# Nanobody designs against the carrier domain of nonribosomal peptide synthetase 2

The target was the carrier domain of nonribosomal peptide synthetase 2 from Cochliobolus heterostrophus.

Target sequence: EQWSKQEEKLRDVMLEALGADHESMSKNTSFYELGMDSISVIGVTQSLKQSGFTKVTTSMILQCPTIRRLAKSLAANS

Starting nanobody, numbered sequentially along the chain: QVQLQESGGGLVQAGGSLRLSCAVSGSDFNIVFLDWYRQAPGKQRELVASLSGNGGTKYADSVKGRFTITRDNAKNTVYLQMNSLKPEDTAVYYCHALVIDRYDPSRVLYYWGQGTQVTVSS

Co-folded model of the target and the binder:
Amino acid sequence: EQWSKQEEKLRDVMLEALGADHESMSKNTSFYELGMDSISVIGVTQSLKQSGFTKVTTSMILQCPTIRRLAKSLAANS
Amino acid sequence: QVQLQESGGGLVQAGGSLRLSCAVSGSDFNIVFLDWYRQAPGKQRELVASLSGNGGTKYADSVKGRFTITRDNAKNTVYLQMNSLKPEDTAVYYCHALVIDRYDPSRVLYYWGQGTQVTVSS
């Protein structure tokens, strides 16, 4: 399955922030399944903003908890 | 507004069990996480168990295999079943909810209960 540059960047930030293996994430893997919780979602949001996704919010991550959905939500808001 | 009320804490001998309850009340919120935290004297508050809205669970390593988080949707209550209790489990236990406002999904809100003391004697 092809990954856009944006999706690859999102994946890399998410994997580092959640402490997950690179091979464990597909575009449809839920961040909740990777162990995202009420504390780590705050840190994930900050990491994404610092890496250039300045419009990302905690609410977007909670409601769009896969790479595919989050990337789509970010593209719709730009 | 969401309100959280804990109960079920108390004094128990090591090896014993307790079940904590957290009654969740309020209107028109999508609950994303229902959690139990604890804070022992002189320590930072730590996540103990978390239940996501889709039923996924997460536990601190120190409690895995001994504690179980569950939810009764009909009673709007979350539980923490604590088995094989140890003195190091002594702490104030807090119920916590992370929610999204149903009518304004950009609003993420965090609610805490007042806590219930659990004391495990040796």

All structures and binding effects described here were computed, and none was measured.

Design 1. F33I replaced a CDR1 phenylalanine that lay against the target's Tyr32, Met36, Asp37 and Ser38. The replacement was predicted to impair binding, so the starting design remained the running best. Ile33 kept the other contacts but lost Met36, while the binder's Leu98 picked up the target's Leu62. A shorter, branched side chain probably could not cover this patch as fully as a flat ring.

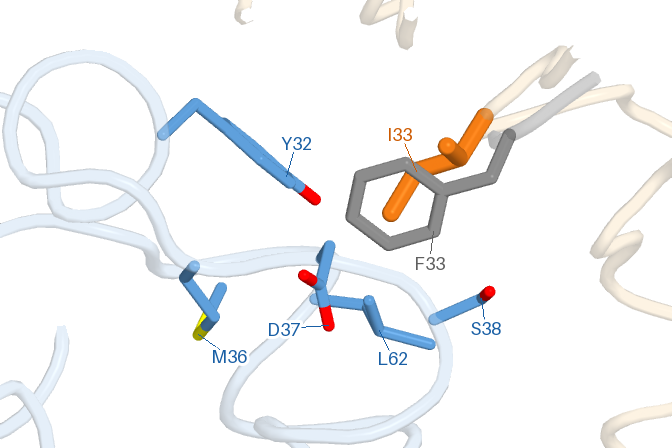
F33I is shown with the old side chain in gray, the new one in orange, and target residues Tyr32, Met36, Asp37, Ser38 and Leu62 in blue. These views use one predicted model apiece and draw its polar contacts as dashes; only those that persist from model to model count as bonds in the text.

Design 2. G56H added a side chain at a CDR2 position that had no steady contact with the target. This was predicted to improve binding, and the design became the running best. His56 rested against the target's Tyr32 and Glu33. Its ring, both aromatic and polar, plausibly suited a tyrosine next to an acid, and it reached surface that glycine had left unused.

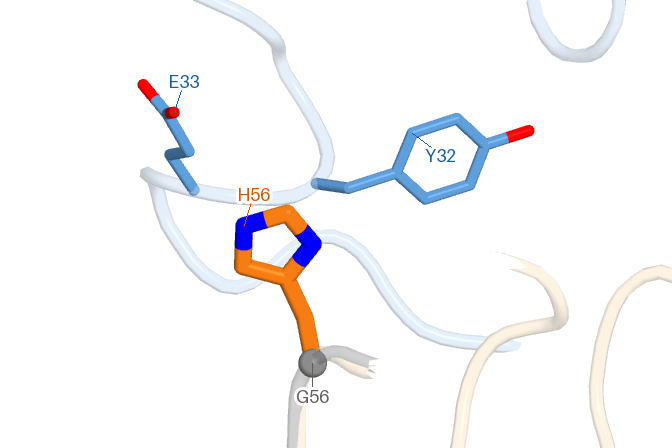
G56H is shown with target residues Tyr32 and Glu33.

Design 3. D35S + L98F + Y110R changed the binder's Asp35 in CDR1, which hydrogen-bonded to the target's Ser38, and two CDR3 residues: Leu98, which also touched Ser38, and Tyr110, which grazed the target's Ile42 and Thr58. The combination was predicted to impair binding severely and was dropped. No reliable binding arrangement emerged, so the new contacts could not be read. Disturbing two partners of Ser38 at once may have been costly, but this design could not separate the replacements.

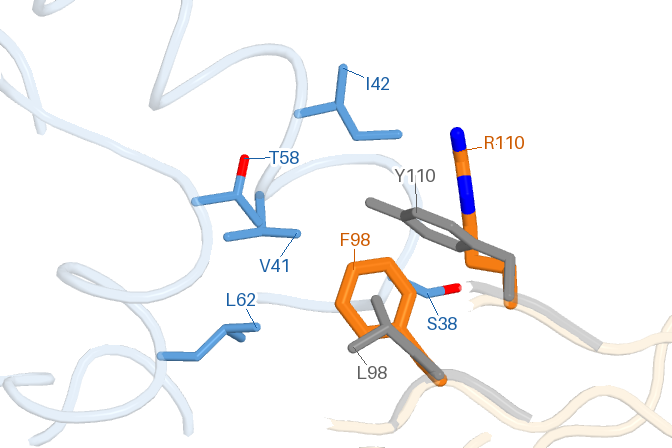
The L98F and Y110R replacements are shown with target residues Ser38, Val41, Ile42, Thr58 and Leu62.

Design 4. S52V replaced a CDR2 serine that only brushed the target's Tyr32. Predicted binding was essentially unchanged, and the serine stayed. Val52 did pack against the tyrosine, but the added contact apparently brought no net benefit.

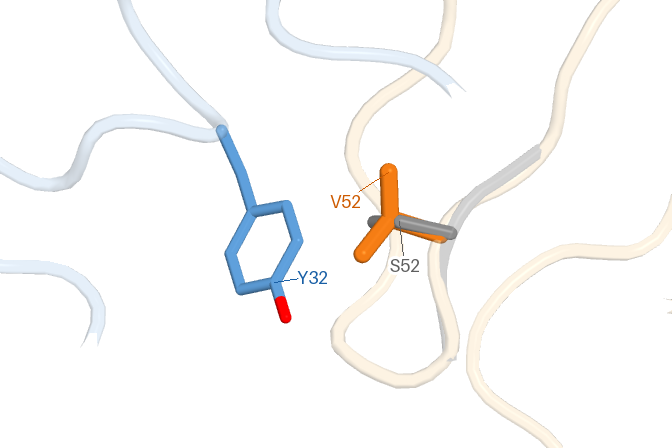
S52V is shown with target residue Tyr32.

Design 5. L98F, this time alone, enlarged the CDR3 leucine that sat against the target's Ser38. It was predicted to impair binding greatly and was not kept. Phe98 retained Ser38 and also reached the target's Val41, Thr58 and Leu62. However, the binder's Lys58 lost its packing against the target's Gly35, and the binder's Val108 lost Leu62. The ring probably crowded the interface and shifted its neighbors, which could also account for the outcome of design 3.

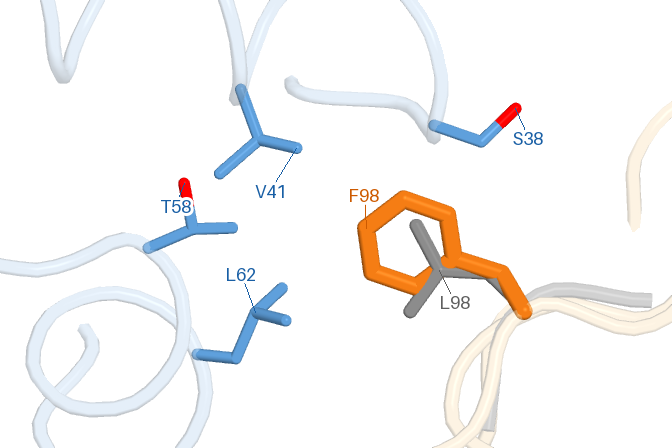
L98F is shown with target residues Ser38, Val41, Thr58 and Leu62.

Design 6. H96Q exchanged a CDR3 histidine at the fringe of the target's Ser38. The change was predicted to impair binding, so His96 was retained. Gln96 made equally little contact. The binder's Tyr110 gained a hydrogen bond to the Ser38 backbone, while its Lys58 stopped packing against the target's Gly35. These shifts did not clearly explain the result, though the histidine may have helped position nearby side chains.

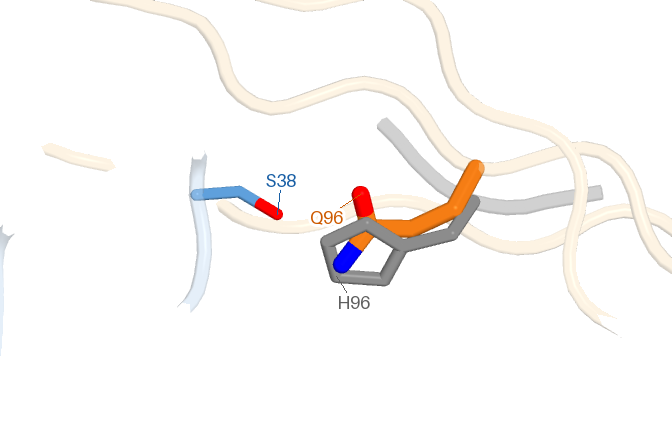
H96Q is shown with target residue Ser38.

Design 7. P105H replaced a CDR3 proline whose backbone hydrogen-bonded to the target's Ser59 and Gln63. Binding was predicted to stay about the same, and the running best stood. His105 preserved those bonds, presumably because they did not depend on the side chain.

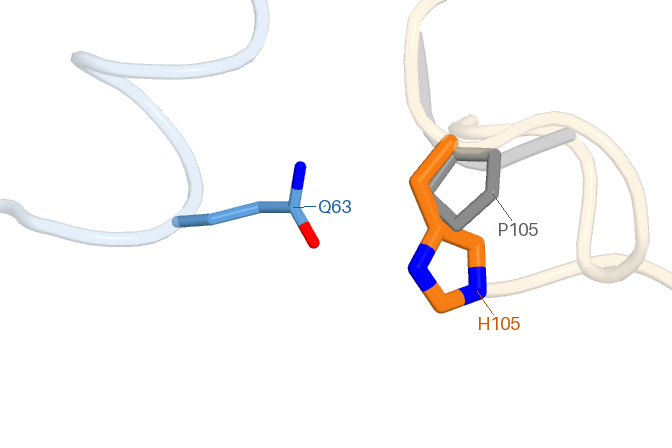
P105H is shown with target residue Gln63.

Design 8. S52A + N54D + P105R altered Ser52 and Asn54 in CDR2, both in marginal contact with the target's Tyr32, along with Pro105 and its backbone bonds to the target's Ser59 and Gln63. Together they were predicted to improve binding, and all three entered the running best. Ala52 and Asp54 both packed against Tyr32, while Arg105 kept the backbone bonds and laid its side chain against Gln63. A closer fit around the tyrosine was a plausible cause, but no single replacement could be credited.

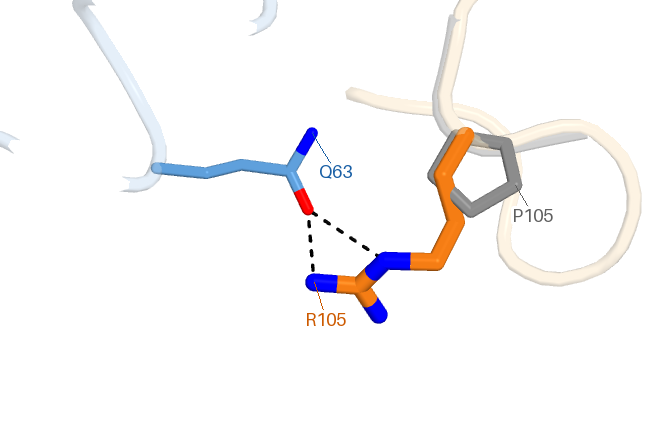
The P105R replacement is shown with target residue Gln63.

Design 9. G53I put a branched hydrophobic side chain on a CDR2 glycine that had no stable target contact. The replacement was predicted to improve binding and was carried forward. Ile53 joined the residues gathered around the target's Tyr32. As at position 56, filling a glycine site beside this ring probably buried surface that had been left open.

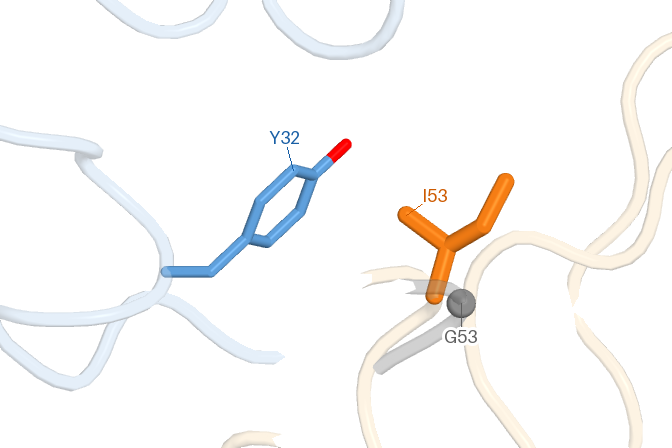
G53I is shown with target residue Tyr32.

Design 10. R107T shortened and neutralized a CDR3 arginine that made no lasting contact with the target. It had no clear effect on predicted binding and was set aside. Thr107 did not engage the target either, which likely explained the indifference.

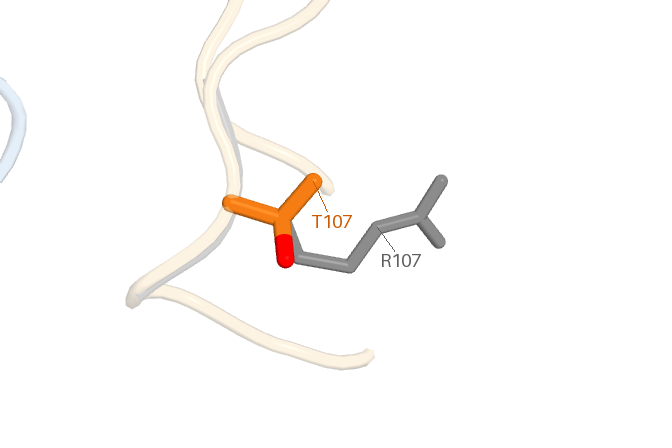
R107T is shown, with no target residue near enough to draw.

Design 11. V32S + F33Y + I100L changed three hydrophobic binder residues. In the running best, Val32 in CDR1 touched the target's Tyr32 and Leu62; Phe33 covered the target's Tyr32, Met36, Asp37, Ser38 and now Leu62; and Ile100 in CDR3 met the target's Leu62 and Gln63. The set was predicted to impair binding sharply and was discarded. The binder's Tyr33 kept the phenylalanine's contacts and added a hydrogen bond to the Met36 backbone, but its Ser32 lost the target's Tyr32. Leu100 traded Leu62 for the target's Ser59, and the binder's Val108 also lost Leu62. Thinner hydrophobic packing may have outweighed the new bond, although the individual effects were unresolved.

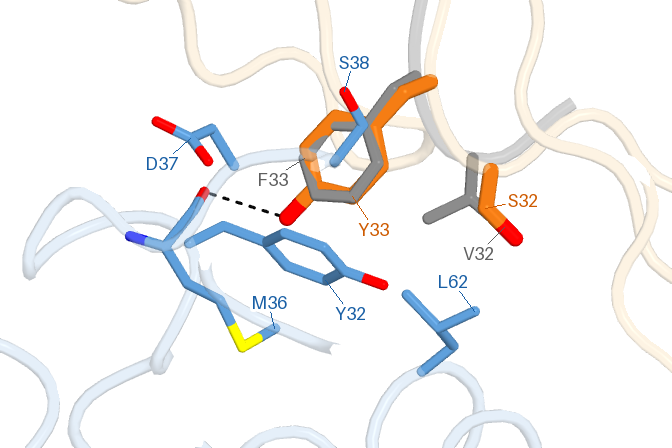
The F33Y and V32S replacements are shown with target residues Tyr32, Met36, Asp37, Ser38 and Leu62.

Design 12. F33Q + D54I + I100L replaced the binder's Phe33, spanning the target's Tyr32, Met36, Asp37, Ser38 and Leu62; its Asp54, which touched Tyr32 and by now hydrogen-bonded to the target's Ser30; and its Ile100, against Leu62 and Gln63. This combination was predicted to impair binding heavily, leaving the running best in place. The complex could not be modelled with confidence. Losing the ring at position 33 would fit design 1, but Ile54 also could not form the aspartate's side-chain bond, and I100L was shared with design 11, so the cause remained open.

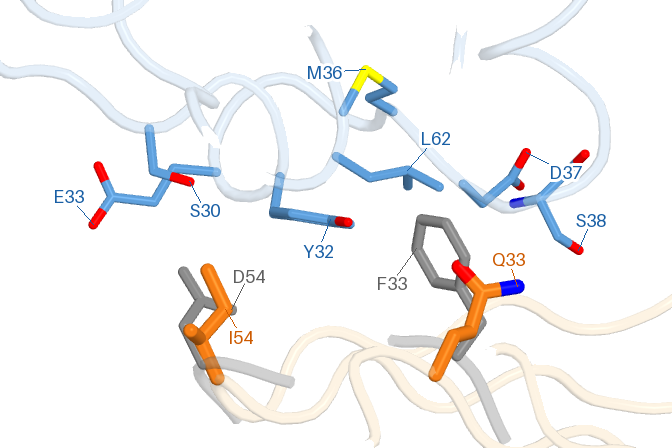
The F33Q and D54I replacements are shown with target residues Ser30, Tyr32, Glu33, Met36, Asp37, Ser38 and Leu62.

Design 13. H56R + I100R + S106G changed the binder's His56, against the target's Tyr32 and Glu33; Ile100, against the target's Leu62 and Gln63; and Ser106 in CDR3, which skimmed the target's Ser59. The three were predicted to impair binding by a wide margin, and none was kept. Arg56 held Glu33 but lost Tyr32, Arg100 added Ser59 to its contacts, and Gly106 only grazed the target's Thr57 and Ser59. Elsewhere, the binder's Ala52 left Tyr32, its Asp54 lost the bond to Ser30, and its Leu47 lost the target's Asp37. A loosened CDR2 and a charge beside the hydrophobic Leu62 were both possible causes.

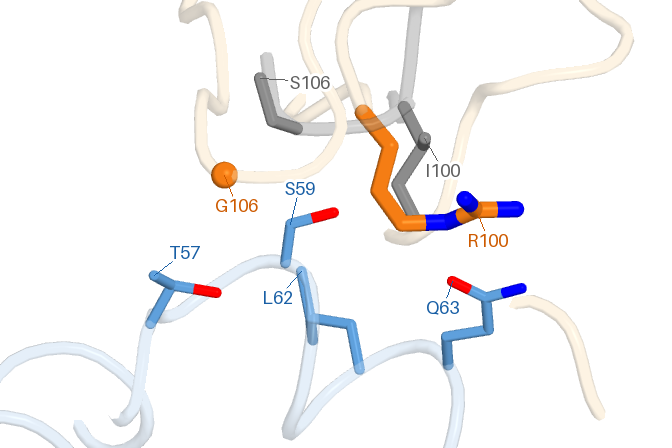
The I100R and S106G replacements are shown with target residues Thr57, Ser59, Leu62 and Gln63.

Design 14. R102L made a CDR3 position hydrophobic where arginine had no consistent target contact. Predicted binding held roughly level, and Arg102 stayed. Leu102 found no partner on the target, so it probably had nothing to bury.

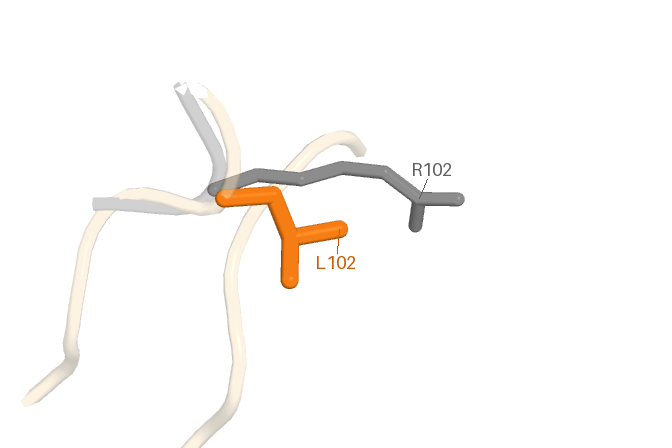
R102L is shown, with no target residue near enough to draw.

Design 15. R105Q removed the charge from the CDR3 residue whose backbone bonded to the target's Ser59 and Gln63. The prediction showed little change in binding, and Arg105 was retained. Gln105 kept the same bonds, as proline, histidine and arginine had. This suggested that the gain in design 8 owed more to its CDR2 replacements, although that pair was never tested alone.

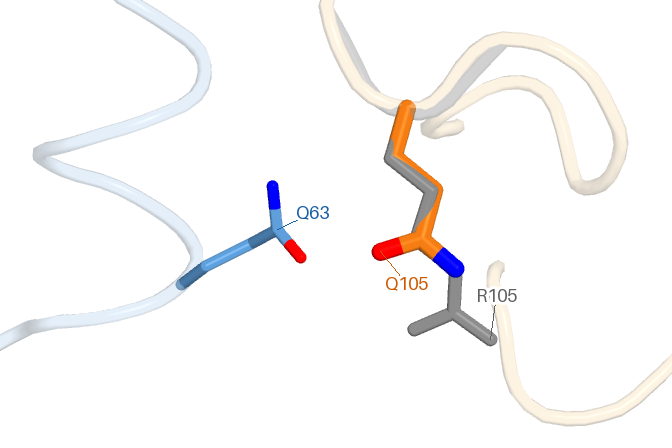
R105Q is shown with target residue Gln63.

Design 16. Y103R replaced a CDR3 tyrosine that was not in steady contact with the target. Binding was predicted to be much as before, and the replacement was not adopted. Arg103 likewise stayed clear of the target, consistent with a position outside the interface.

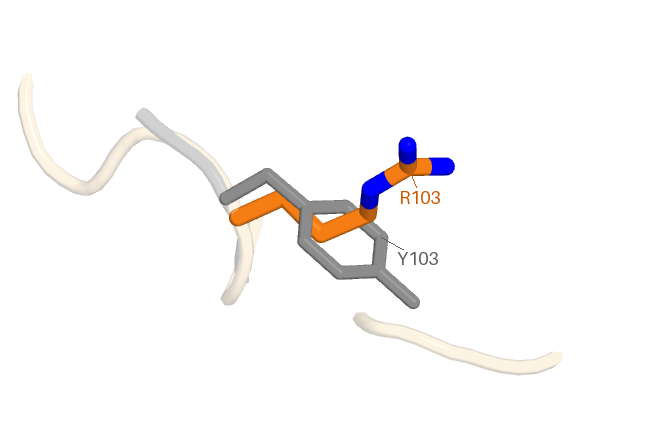
Y103R is shown, with no target residue near enough to draw.

The best design overall was design 9, carrying S52A + G53I + N54D + G56H + P105R. It was predicted to bind far better than the starting nanobody, and its interface was modelled with confidence.

Final sequence: QVQLQESGGGLVQAGGSLRLSCAVSGSDFNIVFLDWYRQAPGKQRELVASLAIDGHTKYADSVKGRFTITRDNAKNTVYLQMNSLKPEDTAVYYCHALVIDRYDRSRVLYYWGQGTQVTVSS

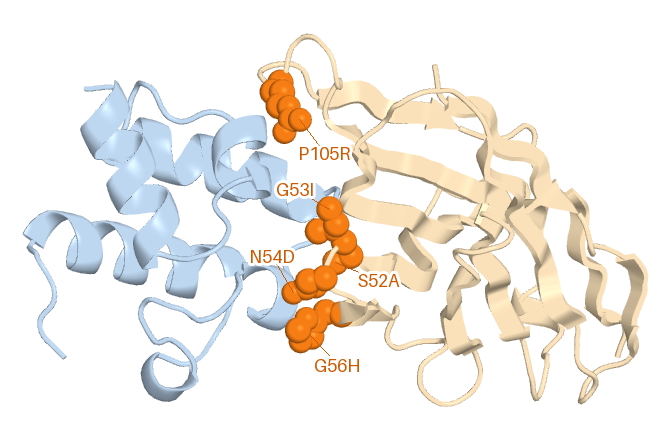
The whole final complex is shown with the target in pale blue, the binder in pale orange, and side chains that differ from the start as orange spheres.

The predictions favored a binder that surrounded the target's Tyr32. The clearest gains came from a hydrophobic isoleucine at binder position 53 and a histidine ring at 56, which also reached the target's Glu33. A small alanine at 52 and an aspartate at 54, bonded to the target's Ser30, completed the cluster. In CDR1, Val32 added hydrophobic contact, and position 33 favored a broad aromatic ring over isoleucine.

The modelled interface also relied on polar partners for the target's Asp37 and Ser38. The binder's Lys58 formed a salt bridge with Asp37 and a hydrogen bond to the target's Gly35 backbone, while the binder's Asp35 and Tyr37 hydrogen-bonded to Ser38. The framework residues Tyr37 and Leu47 covered the target's Ile39. In CDR3, aliphatic Ile100 and Val108 covered the target's Leu62, and position 105 bonded to the target's Ser59 and Gln63 through its backbone with every side chain tried.

The predictions argued against phenylalanine in place of the binder's Leu98 and glutamine in place of its His96. Every design that changed Ile100 fared much worse, though always alongside other replacements. The changes tried at binder positions 102, 103 and 107 made little difference. Extra contacts alone were a poor guide, and the predictions favored filling open space beside the target's Tyr32 while preserving the fit around its Ser38 and Leu62.